Designing a nanobody against the phage transcriptional regulator AlpA

The target is the phage transcriptional regulator AlpA from Catenulispora.

Target sequence: MPPRHVPIRSIRSSADDSLLSIPQVITELGISRATFYRWRSLRKGPASLRLPNGSIRIRRSDLDAFLTACEEPRH

Starting nanobody, numbered sequentially along its chain: QVQLQESGGGLVQAGGSLRLSCAASGNSISNLYMGWYRQAPGKEREFVAGIGRGATSYADSVKGRFTISRDNAKNTVYLQMNSLKPEDTAVYYCAAHDLGSLRAYWGQGTQVTVSS

Folding the sequences together gives this model.
Amino acid sequence: MPPRHVPIRSIRSSADDSLLSIPQVITELGISRATFYRWRSLRKGPASLRLPNGSIRIRRSDLDAFLTACEEPRH
Amino acid sequence: QVQLQESGGGLVQAGGSLRLSCAASGNSISNLYMGWYRQAPGKEREFVAGIGRGATSYADSVKGRFTISRDNAKNTVYLQMNSLKPEDTAVYYCAAHDLGSLRAYWGQGTQVTVSS
């Protein structure tokens, strides 16, 4: 087992940043699946991870960043 | 357009409880994703809790202690905060997210201070 104290600190603990499935995100946000995939086709929506088997996961921190980046000045 | 006003903050001893309210006006919140965020001095704003149509979510640091709820008839969202700790000290902000238009609306914040 390699003594990798620094790499552990450099790699964010998985306990601090949950991975969500697309159904979990859709349910939480209360949107349709079509809406979520439309965001992705437009290069909008939260950042995501693609697993080797093709599954998509969304970090809690990336979902939060997406939601807070929706702030807009009034027109 | 939605205007949000937080209330219910204050000074409380560790182990105590507070209930924050977020009153909305200008439009209904029933179809919006509502959230609570907090910002301590010198730190970035962080997610605390969120509520969609029937699902809730919580930051790990508050699970089991905080409960988000909504009352669509009163157009209001609540954050029940129990077992408060000094690390919960922050300005708490309510946010409304219109996910159809990808717009967000923010309240002015309410201060919560937890003394040891």

All structures and binding changes described here are computed predictions, not experimental observations.

1. The binder's Arg103, in the CDR3 loop, only grazes target Cys70. Does p.Arg103Leu send binding up, send it down, or leave it flat? Prediction: Flat. Leucine rests against target Glu71 and Pro73, while binder Phe47 loses contact with target Arg60, so gain and loss may cancel. The starting design remains the current lead.

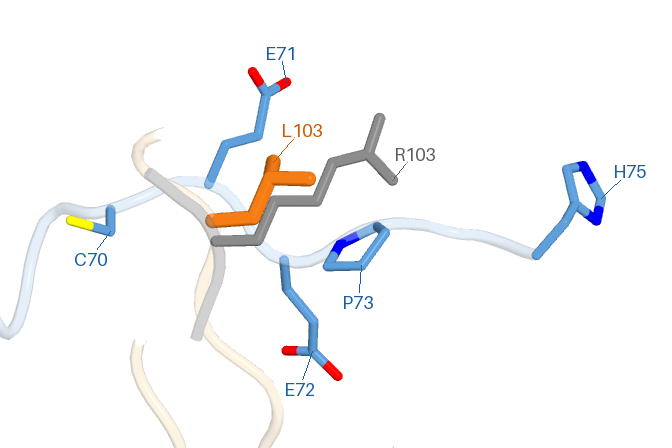
The p.Arg103Leu site is shown with the old side chain in gray, the new one in orange, and target Cys70, Glu71, Glu72, Pro73 and His75 in blue. These views use one predicted model apiece and draw its polar contacts as dashes; the description keeps to bonds found in a majority of the models.

2. The binder's Leu102, also in CDR3, nestles among target Trp39, Lys44, Phe66 and Cys70. With p.Leu102Val, is binding tightened or loosened? Prediction: Loosened, by the look of it. The mutant cannot be placed reliably on the target. Valine is still hydrophobic, but may be too short to fill this partly aromatic patch.

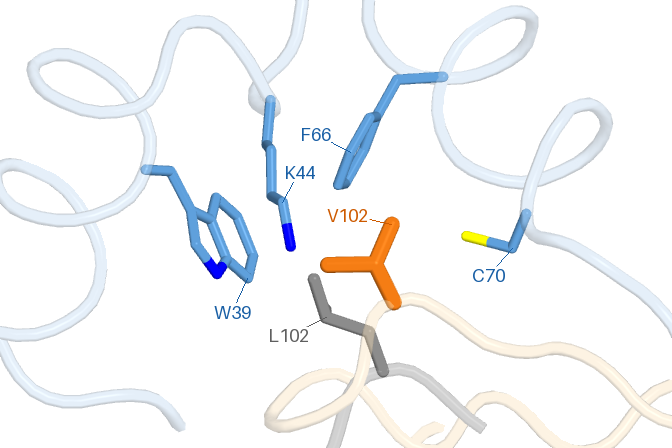
The p.Leu102Val site appears with target Trp39, Lys44, Phe66 and Cys70.

3. In CDR1, binder Tyr33 hydrogen-bonds to target Glu28 and lies against Glu28, Leu29 and Leu67; in CDR2, Gly52 skims the same glutamate. Would p.Tyr33Pro with p.Gly52Ser hurt the binder's grip? Prediction: Yes, it would weaken binding greatly. No dependable bound structure emerges. Proline lacks tyrosine's aromatic ring and hydroxyl and could distort the loop, though the two mutations' effects cannot be separated.

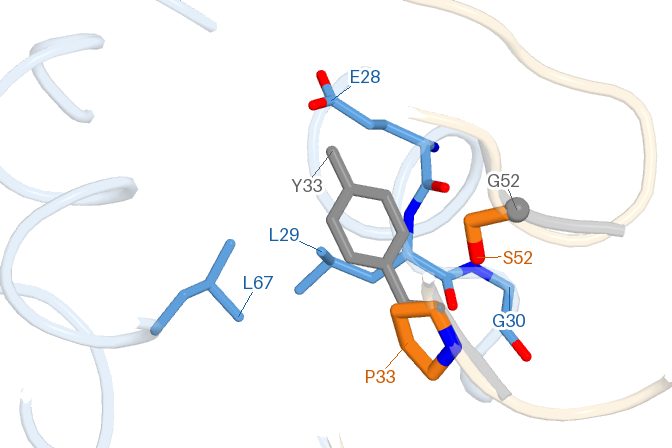
Mutations p.Tyr33Pro and p.Gly52Ser are overlaid on the earlier pose beside target Glu28, Leu29, Gly30 and Leu67.

4. Would p.Tyr33Glu alone, replacing the ring that meets target Glu28, Leu29 and Leu67, compromise the binder's hold? Prediction: Yes, likely compromising it severely. The mutant's contacts are uncertain, but glutamate would probably bring a negative charge up to target Glu28 while giving the two leucines a poor partner.

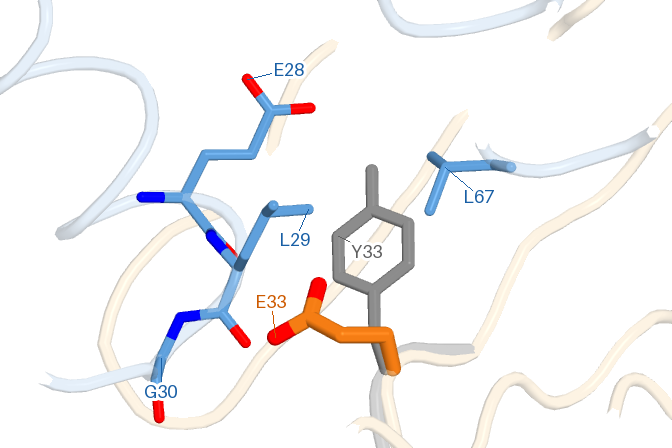
Mutation p.Tyr33Glu is overlaid on the earlier pose beside target Glu28, Leu29, Gly30 and Leu67.

5. Binder Leu99, in CDR3, touches target Leu29, Ile31 and Trp39, sharing the first of these with binder Tyr33. Compared with the current lead, does p.Tyr33Val with p.Leu99Val improve binding? Prediction: No, binding declines sharply. No convincing binding arrangement is found. Two shorter side chains may leave this hydrophobic surface poorly covered, although neither can be blamed individually.

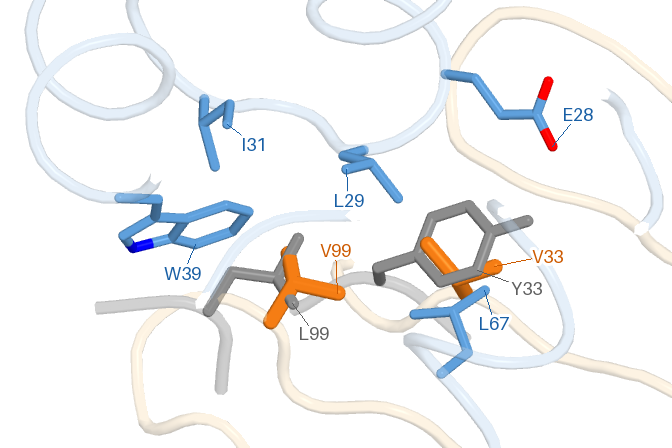
The p.Tyr33Val and p.Leu99Val sites appear with target Glu28, Leu29, Ile31, Trp39 and Leu67.

6. Mutation p.Arg103Tyr puts an aromatic ring in place of the binder arginine that brushes target Cys70. Is binding up, down, or flat? Prediction: Flat. Tyrosine leans on target Pro73, but binder Leu102 loses its contact with target Cys70, perhaps another even trade. The mutation is not kept.

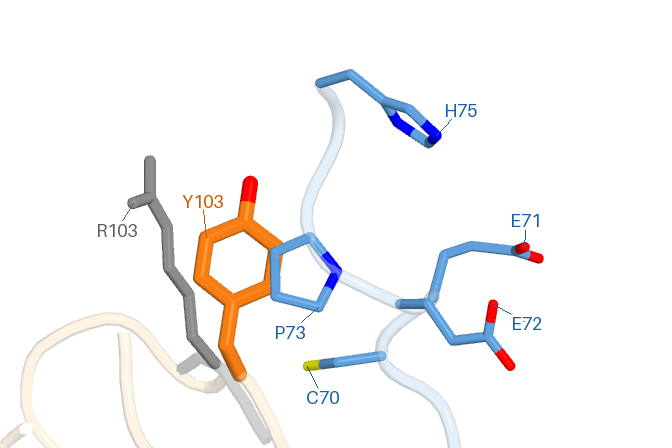
The p.Arg103Tyr site appears with target Cys70, Glu71, Glu72, Pro73 and His75.

7. Binder Arg53, in CDR2, makes only glancing contact with target Gly30. With p.Arg53Thr, is binding tightened or loosened? Prediction: Seemingly neither. Threonine makes no lasting contact with the target, which suggests that the long arginine contributes little in this design. The current lead is unchanged.

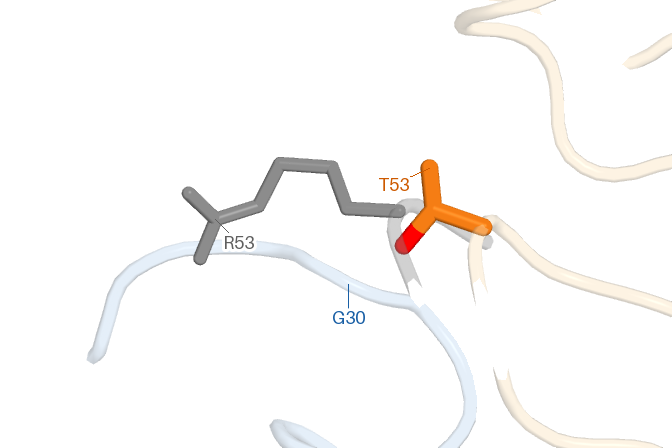
The p.Arg53Thr site appears with target Gly30.

8. Binder Ser57, in CDR2, sits against target Glu28 and hydrogen-bonds to it. Would p.Ser57Asp hurt the binder's grip? Prediction: Yes, it would weaken binding greatly. The mutant has no trustworthy placement. As at binder position 33, an acid facing target Glu28 would probably be repelled, and the larger side chain may also crowd it.

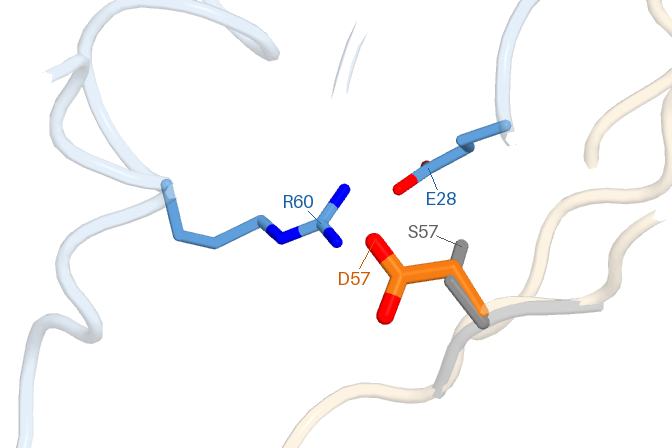
Mutation p.Ser57Asp is overlaid on the earlier pose beside target Glu28 and Arg60.

9. In CDR3, the backbone of binder Ala104 hydrogen-bonds to the backbone of target Cys70. Would p.Ala104Trp compromise the hold? Prediction: Yes, likely by a wide margin. The complex cannot be modelled with confidence. Backbone pairing requires the chains to approach closely, and tryptophan's bulk plausibly forces them apart.

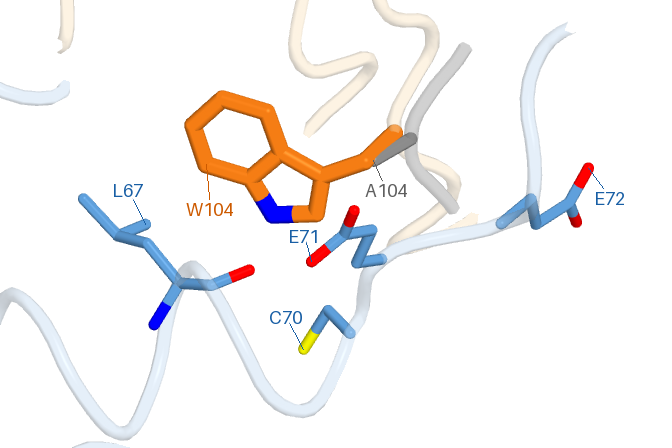
The p.Ala104Trp site appears with target Leu67, Cys70, Glu71 and Glu72.

10. Mutation p.Leu102Asn places a polar amide where the binder's leucine meets target Trp39, Lys44, Phe66 and Cys70. Does binding improve on the current lead? Prediction: No, binding declines. The new contacts are unresolved. Asparagine is close to leucine in size but costly to bury, so together with the valine mutant it suggests that this site needs both reach and hydrophobicity.

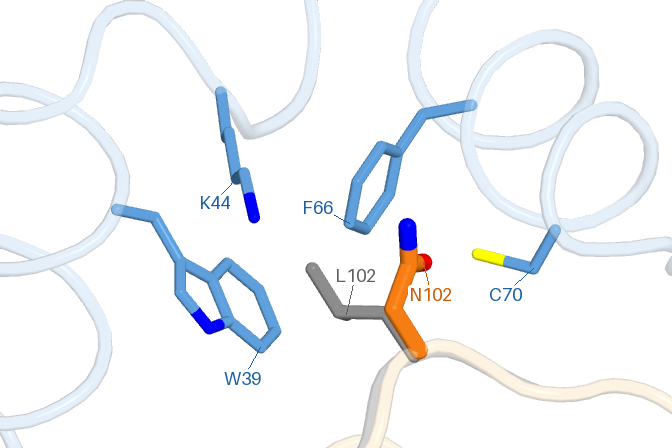
Mutation p.Leu102Asn is overlaid on the earlier pose beside target Trp39, Lys44, Phe66 and Cys70.

11. Binder Met34, in CDR1, has no persistent target contact, and Arg103 just reaches target Cys70. With p.Met34Val and p.Arg103Leu together, is binding up, down, or flat? Prediction: Up, and this mutant becomes the current lead. Leu103 again meets target Glu71 and Pro73, while Val34 stays off the interface. Since p.Arg103Leu alone is neutral, the valine seems to matter, by itself or in combination. Its contacts do not explain why, though it might alter the packing that supports CDR1.

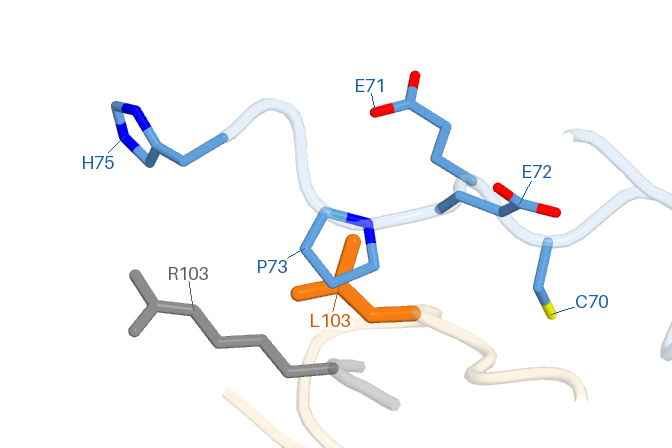
The p.Arg103Leu site appears with target Cys70, Glu71, Glu72, Pro73 and His75.

12. In the current lead, His97 of CDR3 rests on target Leu67, and binder Tyr33 still engages target Glu28, Leu29 and Leu67. With p.Tyr33Val and p.His97Phe, is binding tightened or loosened? Prediction: Much loosened, by the look of it. No reliable complex emerges. The earlier mutants make the loss of tyrosine the natural suspect, but this pair cannot establish that.

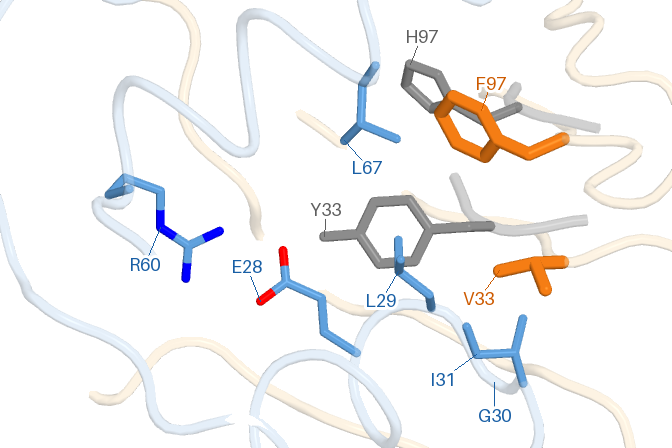
The p.Tyr33Val and p.His97Phe sites appear with target Glu28, Leu29, Gly30, Ile31, Arg60 and Leu67.

13. Binder Arg53 now hydrogen-bonds to the backbone of target Gly30, while binder Tyr33 keeps its bond to target Glu28. Would p.Tyr33Asn with p.Arg53Thr hurt the grip? Prediction: Yes, it would weaken binding greatly. Where the mutant sits is unclear. Asparagine can form hydrogen bonds but probably cannot match tyrosine's reach or surface. Losing the arginine could also cost something here, since its neutral result comes from a design without that bond.

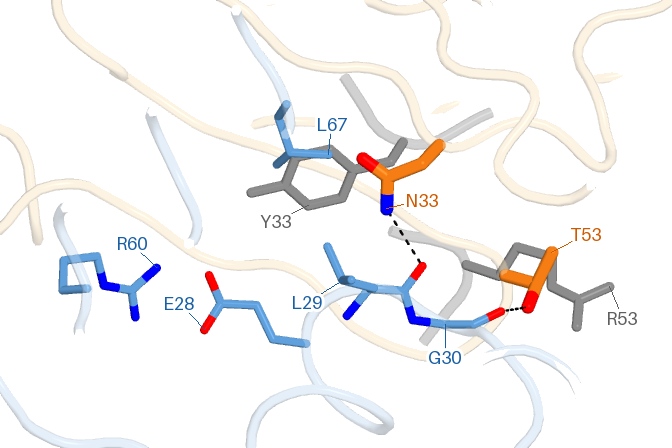
The p.Tyr33Asn and p.Arg53Thr sites appear with target Glu28, Leu29, Gly30, Arg60 and Leu67.

14. Binder Tyr105, in CDR3, lies against target Pro73, and binder Tyr33 covers target Glu28, Leu29 and Leu67. Would p.Tyr33Asn with p.Tyr105His compromise the hold? Prediction: Yes, likely compromising it severely. Again there is no dependable structure to inspect. The result matches every other mutant lacking Tyr33, so it reveals little about histidine at position 105.

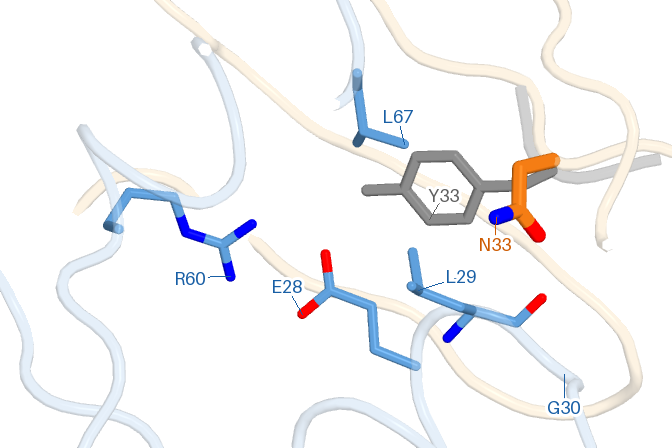
Mutation p.Tyr33Asn is overlaid on the earlier pose beside target Glu28, Leu29, Gly30, Arg60 and Leu67.

15. Mutation p.Ser57Ala removes the hydroxyl through which the binder's serine hydrogen-bonds to target Glu28. Compared with the current lead, does binding improve? Prediction: Yes, binding improves, and the mutation is carried forward. Alanine stays against the glutamate without the hydrogen bond. That bond may scarcely repay the cost of stripping water from serine, leaving a small nonpolar group the better fit.

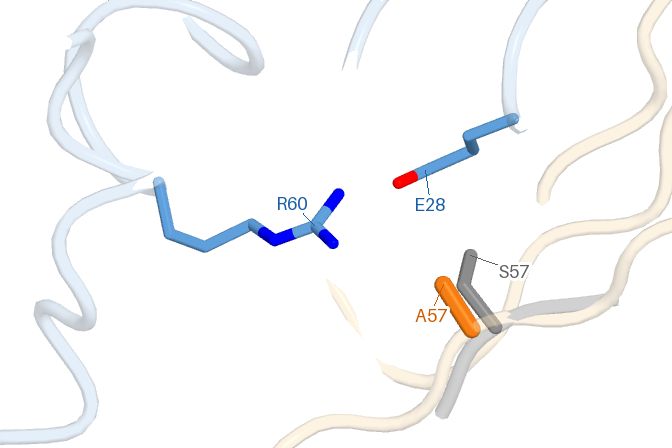
The p.Ser57Ala site appears with target Glu28 and Arg60.

16. Binder His97 touches target Leu67. With p.His97Phe as the only change to the current lead, is binding up, down, or flat? Prediction: Up, making this the current lead. Phenylalanine contacts the same leucine, and its nonpolar ring probably suits that partner better than histidine's polar one. This points to p.Tyr33Val as the problem in mutant 12, although the backgrounds differ at position 57.

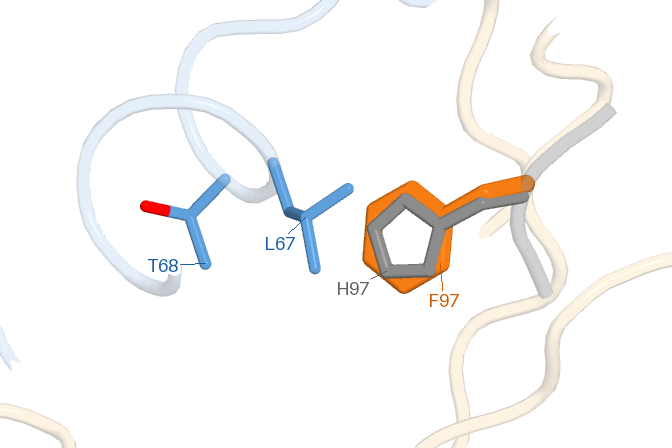
The p.His97Phe site appears with target Leu67 and Thr68.

17. The binder's Ser28, in CDR1, has no stable contact with the target. With p.Ser28Thr, is binding tightened or loosened? Prediction: Seemingly neither. Threonine also stays clear, so its extra methyl probably has nothing to engage. Binder Leu102 picks up a contact with target Lys44 without evident benefit, and the mutation is not kept.

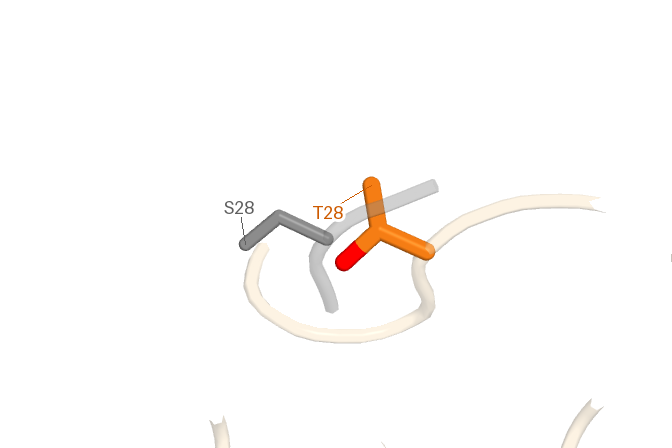
The p.Ser28Thr site is shown with no target residue near enough to draw.

18. Binder Gly54, in CDR2, likewise lacks a consistent partner on the target. Would p.Gly54Val hurt the grip? Prediction: No, binding should hold steady. Valine finds no partner either, suggesting that the loop has room for a side chain but gains nothing from this one. The current lead stands.

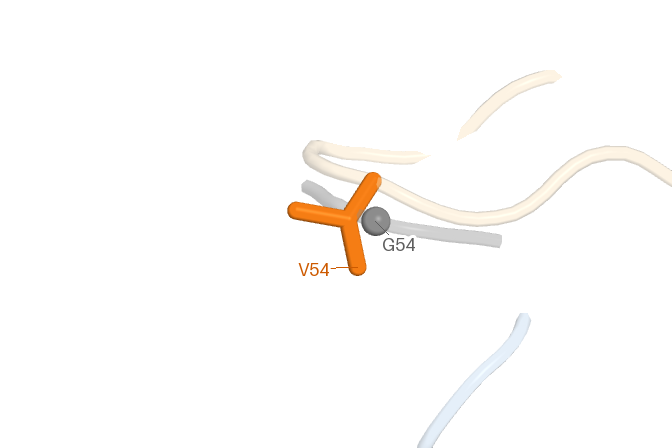
The p.Gly54Val site is shown with no target residue near enough to draw.

19. Binder Leu99 fits against target Leu29, Ile31 and Trp39. Would p.Leu99Phe compromise the hold? Prediction: Yes, likely compromising it. Phenylalanine keeps those partners and adds target Leu67, but binder Tyr37, Leu102 and Leu103 lose touch with target Thr68, Cys70 and Pro73, respectively. The larger ring may act as a wedge, gaining local contact at the expense of the wider fit, and leucine is retained.

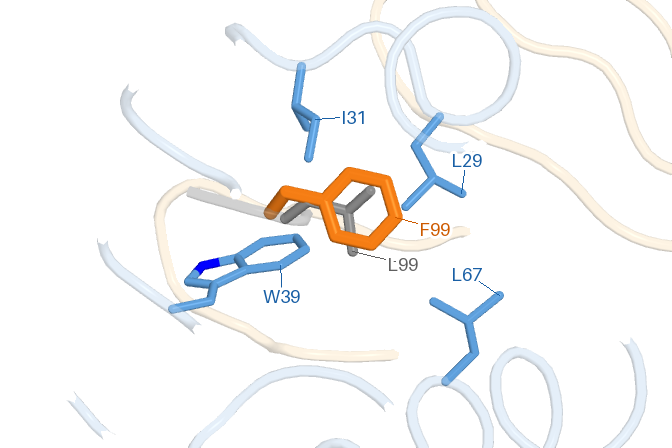
The p.Leu99Phe site appears with target Leu29, Ile31, Trp39 and Leu67.

The best design overall is mutant 16, carrying p.Met34Val, p.Ser57Ala, p.His97Phe and p.Arg103Leu. It is predicted to bind far better than the starting nanobody, and its interface is modelled with confidence.

Final sequence: QVQLQESGGGLVQAGGSLRLSCAASGNSISNLYVGWYRQAPGKEREFVAGIGRGATAYADSVKGRFTISRDNAKNTVYLQMNSLKPEDTAVYYCAAFDLGSLLAYWGQGTQVTVSS

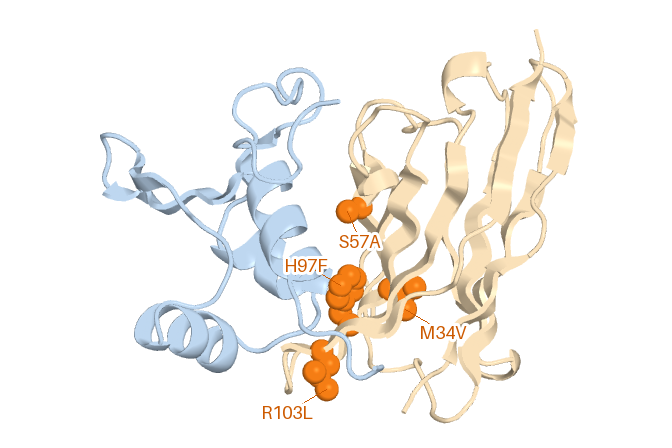
The whole final complex is shown with the target in pale blue, the binder in pale orange, and side chains that differ from the start as orange spheres.

The predictions favor a binder that covers the target's hydrophobic surface with closely fitted side chains. Binder Tyr33 appears central, offering a hydroxyl to target Glu28 and a ring to target Leu29 and Leu67. Nearby, the binder does best with a small, uncharged alanine at 57 and a nonpolar phenylalanine at 97. Leucine is preferred at 99, against target Leu29, Ile31 and Trp39, and at 102, against target Trp39, Phe66 and Cys70.

A small residue at binder position 104 seems to allow backbone pairing, which in the final design is with target Glu71. Binder Val34 and Leu103 are favored as a pair. The framework's aromatic Tyr37, Phe47 and Trp106 extend the modelled interface over target Arg60, Asp64, Thr68 and Glu72, though no mutant tests them.

The predictions argue against replacing binder Tyr33, placing acids near target Glu28, adding large rings at binder positions 99 or 104, and making position 102 shorter or polar.